Our target was an aspartate dehydrogenase from Ruminobacter, possibly just one domain of it: MGLFDSLFARRRIKQTPYDPKIEEPVLRIGICTGEKVAGFSNLRNGHFREVMLITSDKELDEFCRRYDVDRKSIKEITAG

We started from this antibody Fv: VH: EVQLQQSGPELVKPGASVKVSCKASGYIFSGDLIYWVKQNHGESLEWIAYIIPGSGRIFYNQKFQGKATVTLDKSSSTAFMHLNSLTSEDSAVYYCARYSKDFDFWGQGTLVTVSA VL: QAVVTQESALTTSPGETVTLTCRSSTGADPDDQVFNWVQEKPDHLFSGLIGVNNNRAPGVPARFSGSLTGDKAVLTITGAQTEDEAIYFCALHYNGQDVFGGGTKLTVL

Backbone model:
């Protein structure tokens, strides 16, 4: 594998990982609008960092692929 | 009931390889982590790796990269740890453990003895 | 290369309150670290006690509690019981890596 391929692979890994012991994947659903935002909740303080607006199942699959998330592990929450 | 059942003890010669299994039952083998932990002769513990079973994402202790390889069989809810190029320093008890915000369930341990 | 330091041994008596300490060398923000407490009873019987955000693992008696101050995690046993005689390991998770402390042998006399 060439130098550029190695650097590219490291860059892709850097952009996708979350730490499953610090954060958990969450899908936040707006009560009024039904708007879905995928992101991560910090397990210590509950802070939600928004990552991706979800308008379709395909976009949810993209979130899971991009961030290396097991779709079955995503918790749904509602927010006012 | 959650159970982690590990494979039996291994007695091997230096330079050999072993594969330890950890079969999970009693829960959905998906988002909770499976850890591999080495207990050395002085009772000290070292993490080796952990895996998210649903995604297959694996995290290694850098000390064990090249020594340990973790794999998964989702259909049998079984995690595996392969240890290669064994030396006497690899003689230990190896545990799998489930992590769901804590190390709530542990396997019974697998004794690996490397003897000339 | 984080280091986790625990007392090697402590002695207490039934009914007394005992504290076990666990200190990390990271100096990191508390929200970027996770401490866990694990109990080892005779014959390599491991069970989790305290997890993320100091939650007790399922089935753990209320006498076990965890707290966190800076780089120091504390396990408190309020009203120790003879069956609490065990080795207690602290585990730190930081920056994708884990480190176990050396374990504290608790004797209950």
């Amino acid at each position: 594998m060439g130098l550029f391929d190695s650097l590219f692979a490291r860059r892709r890994i850097k952009q996708t990982p979350y730490d499953p012991k610090i954060e958990e994947p969450v899908l936040r659903i707006g009560i009024c609008t039904g708007e879905k935002v995928a992101g991560f909740s910090n397990l210590r303080n509950g802070h939600f960092r928004e990552v991706m607006l979800i308008t379709s199942d395909k976009e949810l699959d993209e979130f899971c692929r991009r961030y290396d998330v097991d779709r079955k592990s995503i918790k749904e929450i509602t927010a006012g | 009931e959650v159970q982690l059942q590990q494979s039996g003890p291994e007695l091997v010669k230096p330079g050999a390889s072993v594969k330890v299994s950890c079969k999970a039952s009693g829960y959905i083998f998906s988002g909770d982590l499976i850890y591999w932990v080495k207990q050395n002769h002085g009772e000290s513990l070292e993490w080796i790796a952990y895996i998210i079973p649903g995604s297959g994402r694996i995290f290694y202790n850098q000390k064990f990269q090249g020594k340990a390889t973790v794999t998964l069989d989702k259909s049998s809810s079984t995690a595996f740890m392969h240890l290669n190029s064994l030396t006497s320093e690899d003689s230990a008890v190896y545990y799998c453990a489930r992590y769901s915000k804590d190390f709530d369930f542990w396997g019974q341990g697998t004794l690996v003895t490397v003897s000339a | 290369q984080a280091v986790v330091t625990q007392e090697s041994a402590l002695t207490t008596s039934p009914g007394e309150t005992v504290t076990l300490t666990c200190r990390s060398s990271t100096g990191a923000d508390p929200d970027d670290q996770v401490f866990n407490w694990v109990q080892e009873k005779p014959d390599h019987l491991f069970s989790g006690l305290i997890g993320v955000n100091n939650n007790r693992a399922p089935g753990v008696p209320a006498r076990f509690s965890g707290s966190l101050t800076g780089d120091k995690a504390v396990l408190t046993i309020t009203g120790a019981q003879t069956e609490d005689e065990a080795i207690y390991f602290c585990a730190l998770h930081y920056n994708g890596q884990d480190v176990f402390g050396g374990g504290t042998k608790l004797t209950v006399l």

The site was mostly loops, covering target Q15, P17 to I22, E24, N42 to N45 and D68 to D70. Numbering runs sequentially along each chain. I will always call antibody residues heavy or light, so any other residue is the target's.

A script chose each round's changes and applied them to the parent, the best design so far. Every structure and every shift in binding was computed, and none was measured.

## Round 1

We began with heavy G54Y, light H93Q and light D98W. The glycine had grazed D70, the histidine had hydrogen-bonded to D19 and touched K21 and I22, and the aspartate had formed a salt bridge with K21.

Together they were predicted to be very harmful. No reliable structure emerged to show why.

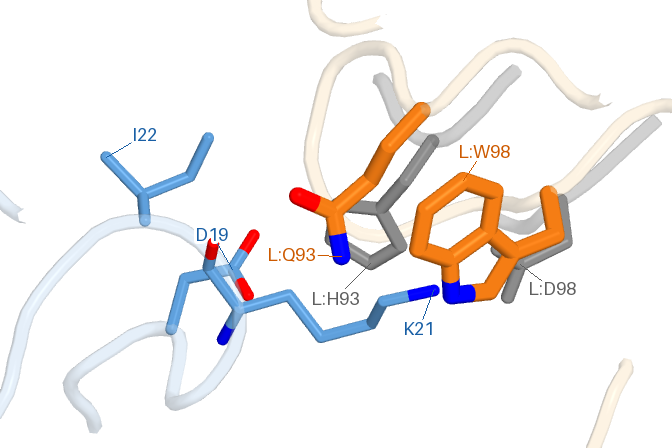
Light H93Q and D98W are laid onto the parent's pose near target D19, K21 and I22, with old side chains gray, new ones orange and target residues blue. Only one of the repeated predictions is pictured each time, with dashes for its possible hydrogen bonds; only those that persist from model to model count as bonds in the text.

## Round 2

Heavy R57V came with light H93Y. The arginine had touched P17, bonded to the Y18 backbone and paired with D68, while the histidine had bonded to D19.

By the model, this variant was less likely to bind. Tyrosine kept the histidine's contacts, but valine only brushed K14, which points toward the missing arginine.

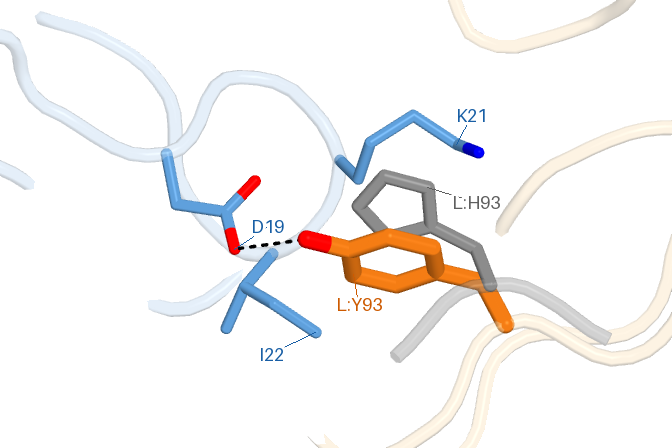
Light H93Y is shown with target D19, K21 and I22.

## Round 3

Next came heavy Y35F, light P30Y and light N53A. The tyrosine had hydrogen-bonded to K21, the proline had skimmed R44, and the asparagine had rested against it.

The set was predicted to be deleterious. Light Y30 gained a backbone hydrogen bond with R44, which the alanine still touched. Phenylalanine could not bond to K21, however, and light D31 lost its bond to N45. Either loss may have mattered.

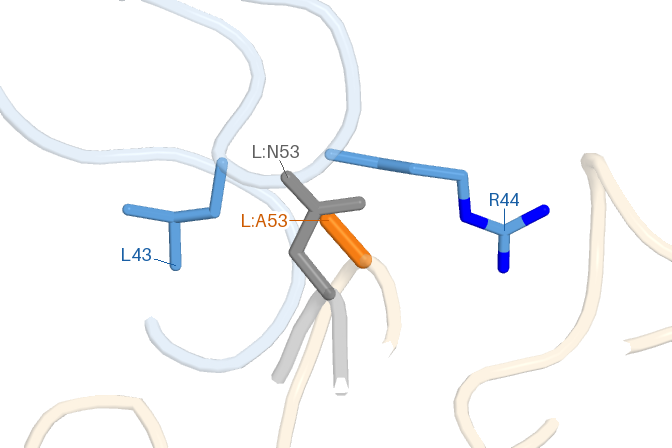
Light N53A appears beside target L43 and R44.

## Round 4

This round combined heavy Y35D, light Q33A and light H93L. The tyrosine and histidine had bonded to K21 and D19 respectively, and the glutamine had grazed I22 and R44.

These changes were predicted to destabilize the complex severely. The antibody could not be placed reliably, so those bonds were only suspects.

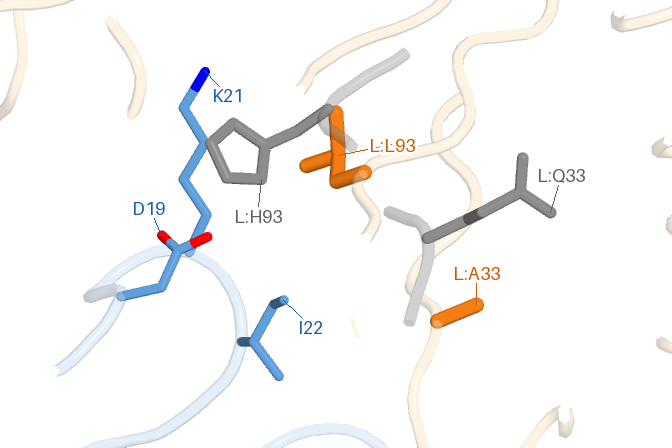
Light H93L and Q33A are drawn with target D19, K21 and I22.

## Round 5

Light D31I replaced an aspartate that had paired with R44 and bonded to N45. Light G96F replaced a glycine that hardly reached D19.

The pair was predicted to be helpful and became the parent. Isoleucine lay against N42, R44 and N45, while phenylalanine covered Y18 and D19 and made a backbone hydrogen bond with D19. Added packing plausibly outweighed the lost polar contacts, including one between heavy S30 and D70.

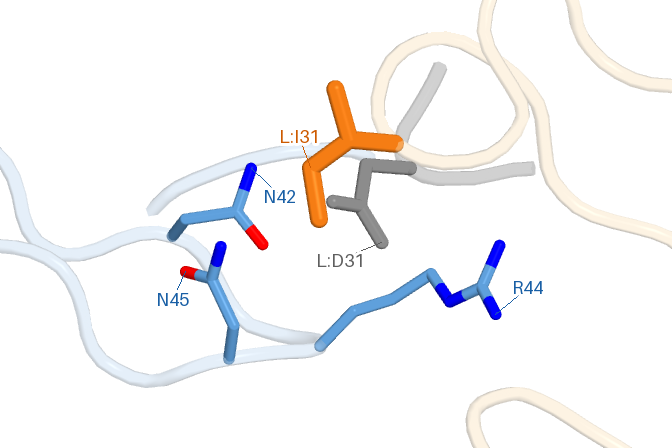
Light D31I is shown among target N42, R44 and N45.

## Round 6

Heavy L33N and heavy R57Q followed. The leucine had leaned on P20 and K21, and the arginine had engaged P17, D68 and the Y18 backbone.

The effect was predicted to be harmful. Asparagine made no lasting contact, glutamine kept only P17, and heavy F59 left P20. The shorter or more polar side chains probably enclosed this loop less well.

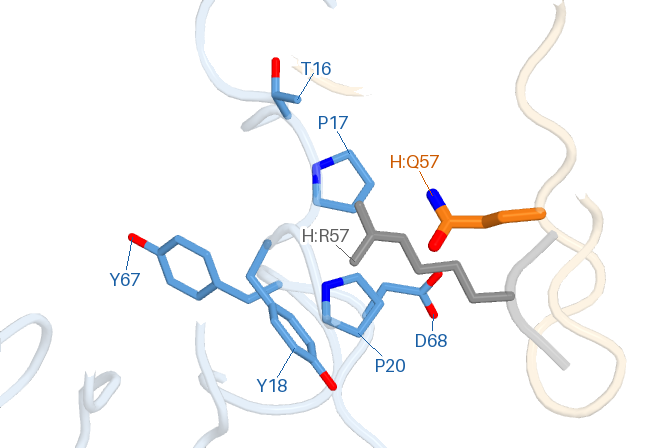
Heavy R57Q appears with target P17, Y18, P20 and D68.

## Round 7

Heavy F103D was paired with light D98W. The phenylalanine had only skimmed K21, whereas the aspartate had formed a salt bridge with it.

The model made binding far less likely and offered no dependable structure. Apparently an acid at this other position could not rescue the loss of light D98, or did damage of its own.

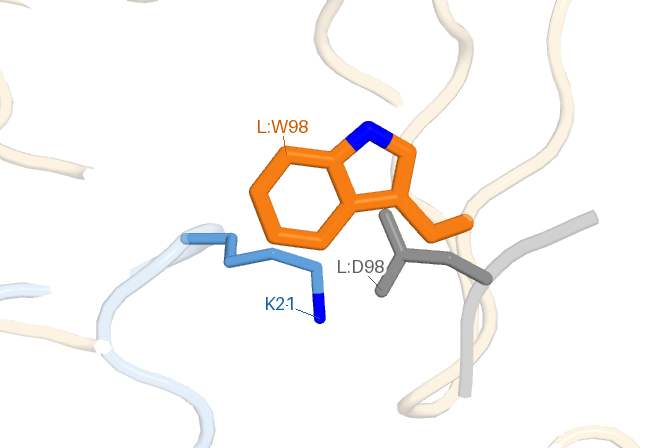
Light D98W is drawn beside target K21.

## Round 8

Here we had heavy Y35E and light N53W. The tyrosine had hydrogen-bonded to K21, and the asparagine to the backbone of L43 and R44.

The combination was predicted to be neutral, and the parent stayed. Glutamate formed a salt bridge with K21, while tryptophan kept the L43 bond and spread across L43 to N45. New contacts may simply have balanced old ones.

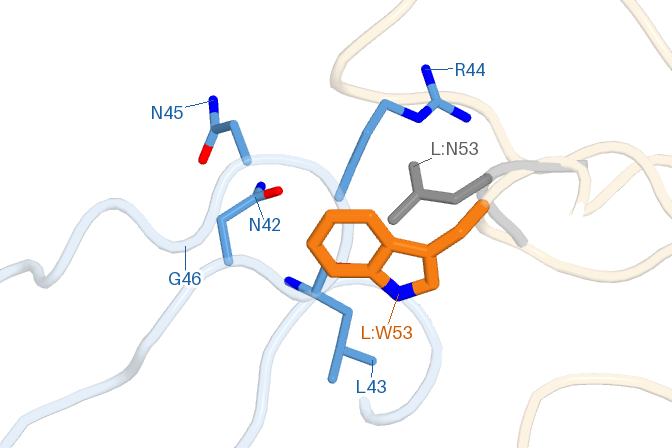
Light N53W is shown along target N42 to G46.

## Round 9

Heavy Y99K and light D98T altered two neighbours of K21, the ring lying against it and the acid paired with it.

They were predicted to be strongly deleterious. There was no trustworthy structure, but adding a positive charge while removing a negative one would be expected to disfavor a nearby lysine.

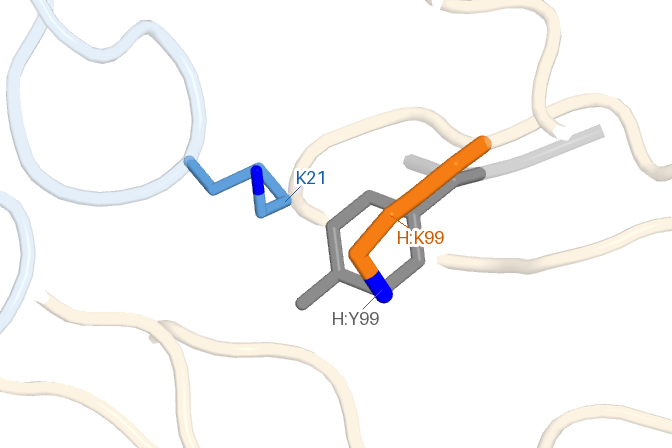
Heavy Y99K appears next to target K21.

## Round 10

Light N36H came with light F96N. The asparagine had brushed K21, and the phenylalanine had covered Y18 and D19.

This pair was predicted to destabilize the complex. Histidine stayed marginal, while light N96 lost Y18 and the backbone bond with D19. That suggests the aromatic ring had been useful.

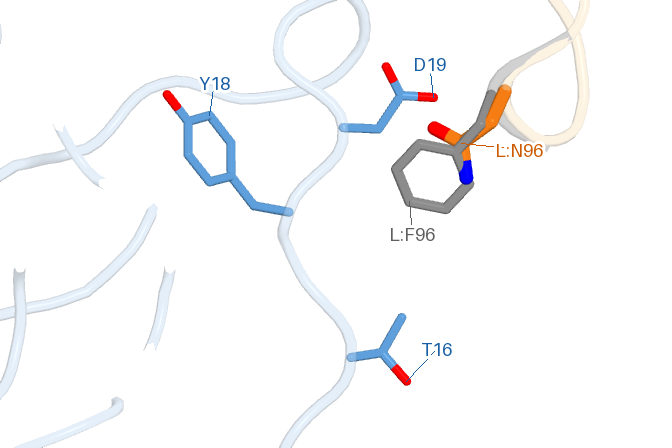
Light F96N is drawn with target T16, Y18 and D19.

## Round 11

Heavy Y50E and heavy G54P changed two glancing contacts, the tyrosine's with D19 and P20 and the glycine's with D70.

Binding became less likely, by the model. Proline settled against D70, but glutamate found no steady partner, and light F96 lost its bond with D19. An acid so near D19 may have been repelled.

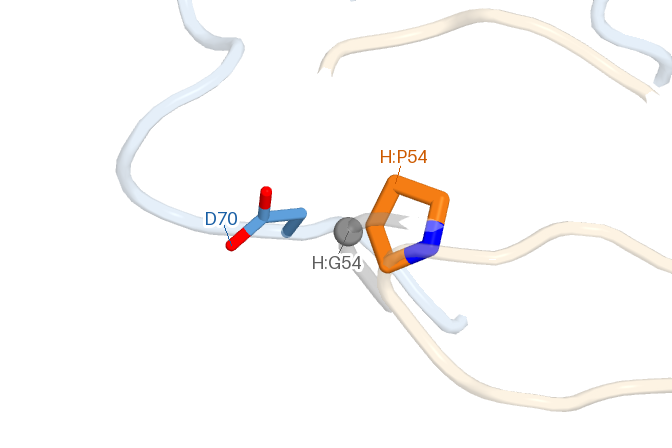
Heavy G54P is shown beside target D70.

## Round 12

Then came heavy F59L and light D98Q. The phenylalanine had rested on P20, and the aspartate had paired with K21.

These were predicted to be very harmful, and no convincing complex resulted. Glutamine cannot form a salt bridge, a plausible cause, though the lost ring may have contributed.

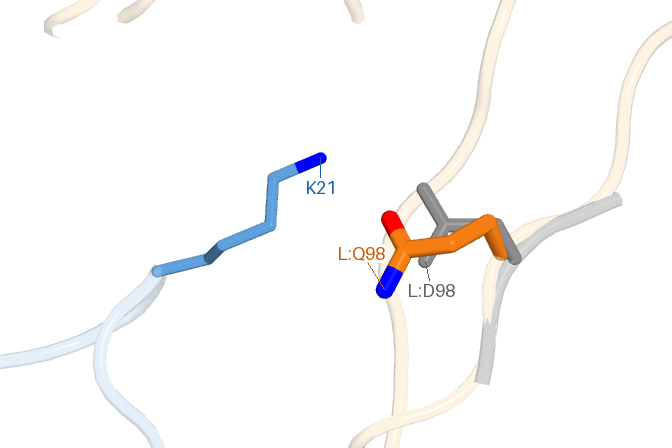
Light D98Q is laid onto the parent's pose near target K21.

## Round 13

Heavy S55T and light V52I each added one carbon. The serine had touched D70, and the valine R44.

The pair was predicted to stabilize the complex and was carried forward. Threonine now also reached V69, isoleucine also reached L43, and light Q33 gained a backbone bond with R44. Slightly larger side chains of similar chemistry probably filled spare room.

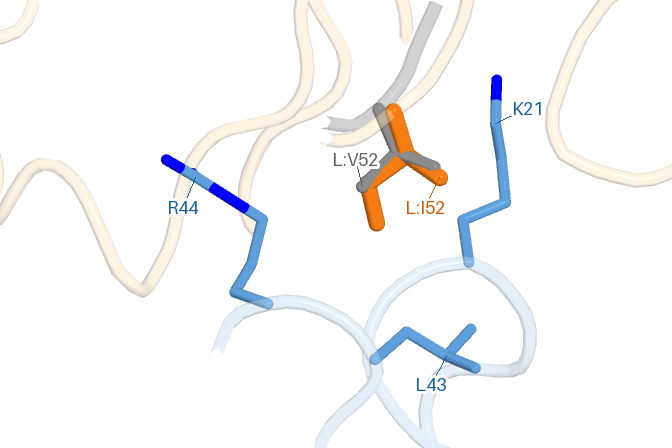
Light V52I appears with target K21, L43 and R44.

## Round 14

Heavy Y35W and heavy Y99V replaced two tyrosines that had pressed against K21, the first also hydrogen-bonding to it.

The result was predicted to be deleterious. Both replacements scarcely met K21, and heavy L33 and heavy F59 left P20. A new salt bridge from heavy K101 to E24 seemingly could not compensate.

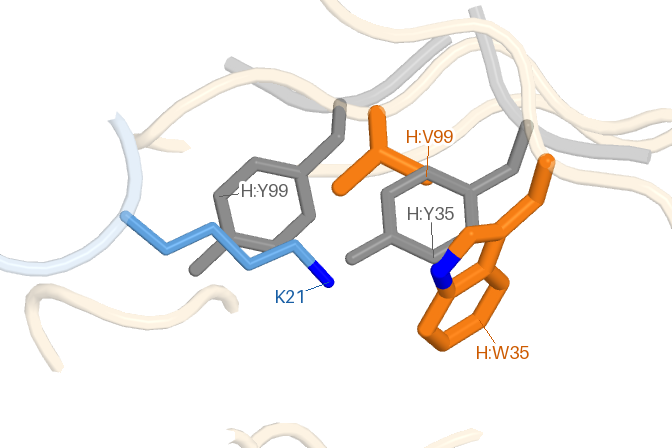
Heavy Y35W and Y99V are drawn around target K21.

## Round 15

This round brought light P30S, light I31D and light N95H. The proline had made a backbone bond with R44, the isoleucine had touched R44 and N45, and the asparagine had grazed D19.

The trio was predicted to be beneficial and became the parent. Serine kept the backbone bond, the restored aspartate bonded with N42 and N45, and histidine remained peripheral. Light D29 gained a salt bridge with R44, perhaps because removing proline let the loop adjust. Isoleucine had evidently not been essential.

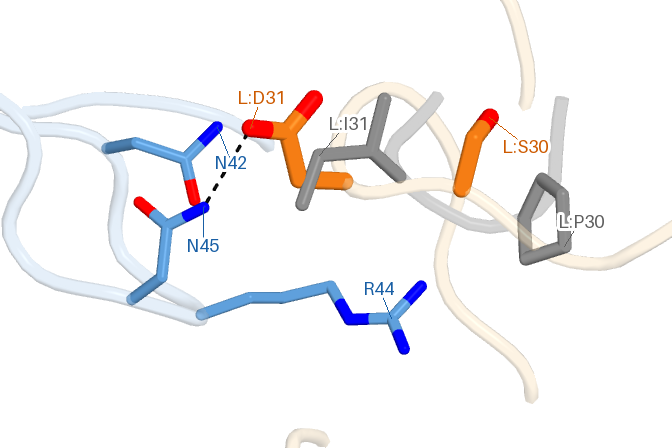
Light I31D and P30S are shown with target N42, R44 and N45.

## Round 16

Light D32G, light V34I and light H95K all replaced faint contacts: the aspartate's with I22, the valine's with K21, I22 and R44, and the histidine's with D19.

They were predicted to be harmful. Isoleucine fitted against K21 and I22, but light D31 let go of N42 and heavy Y50 of P20. Glycine may have made the loop too flexible.

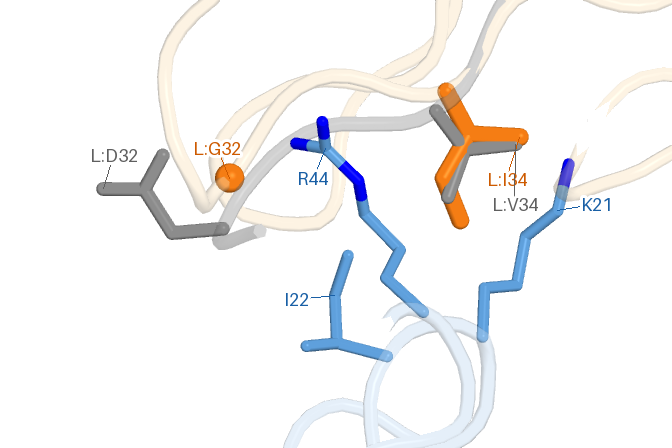
Light V34I and D32G appear with target K21, I22 and R44.

## Round 17

Heavy R57K was combined with light H93R. The arginine had touched P17 and paired with D68, and the histidine had bonded to D19 beside K21 and I22.

By the model, this variant was much less likely to bind, and its placement was uncertain. A long, positive side chain may have crowded or repelled K21.

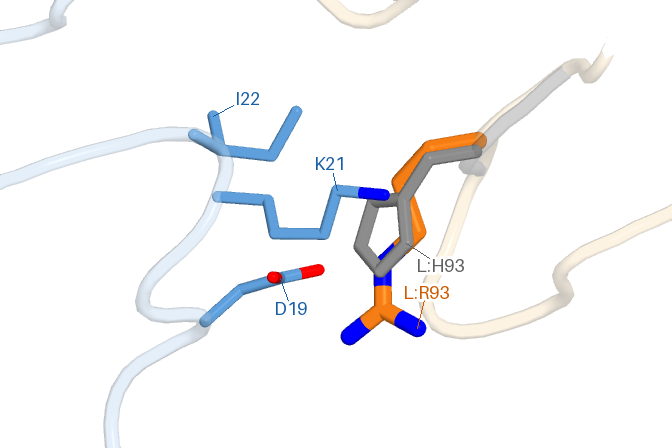
Light H93R is laid onto the parent's pose near target D19, K21 and I22.

## What the predictions favored

The best design came from round 15: VH: EVQLQQSGPELVKPGASVKVSCKASGYIFSGDLIYWVKQNHGESLEWIAYIIPGTGRIFYNQKFQGKATVTLDKSSSTAFMHLNSLTSEDSAVYYCARYSKDFDFWGQGTLVTVSA VL: QAVVTQESALTTSPGETVTLTCRSSTGADSDDQVFNWVQEKPDHLFSGLIGINNNRAPGVPARFSGSLTGDKAVLTITGAQTEDEAIYFCALHYHFQDVFGGGTKLTVL

It carried heavy S55T and light P30S, V52I, N95H and G96F. By the model, it was far more likely to bind than the start, and its interface was confidently predicted.

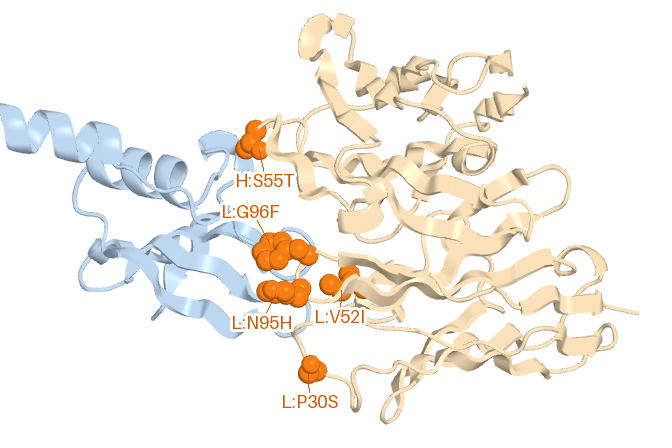
The final complex shows the target in pale blue, the antibody in pale orange and side chains that differ from the start as orange spheres.

So what did this target want? Changes always came in groups, so these lessons are inferences. The predictions favored surrounding K21 with an acid at light 98, histidine at light 93, and the hydrophobic surfaces of heavy L33 and heavy Y99. Heavy 35 seemed to need a polar group that could reach the lysine: tyrosine or glutamate served, whereas the variant with the shorter aspartate fared badly.

Around that core, they favored heavy Y50, I52 and F59 against P20, arginine at heavy 57 for P17 and D68, and an aromatic ring at light 96 for Y18. At the edges, they favored modestly larger side chains at heavy 55 and light 52, with acids and backbone hydrogen bonds from light 29 to 33 facing N42 to N45.

The predictions argued against adding positive charge near K21, stripping the packing around P20, or shortening heavy R57. Above all, they argued against giving up light D98, since every variant without it was predicted to be far less likely to bind.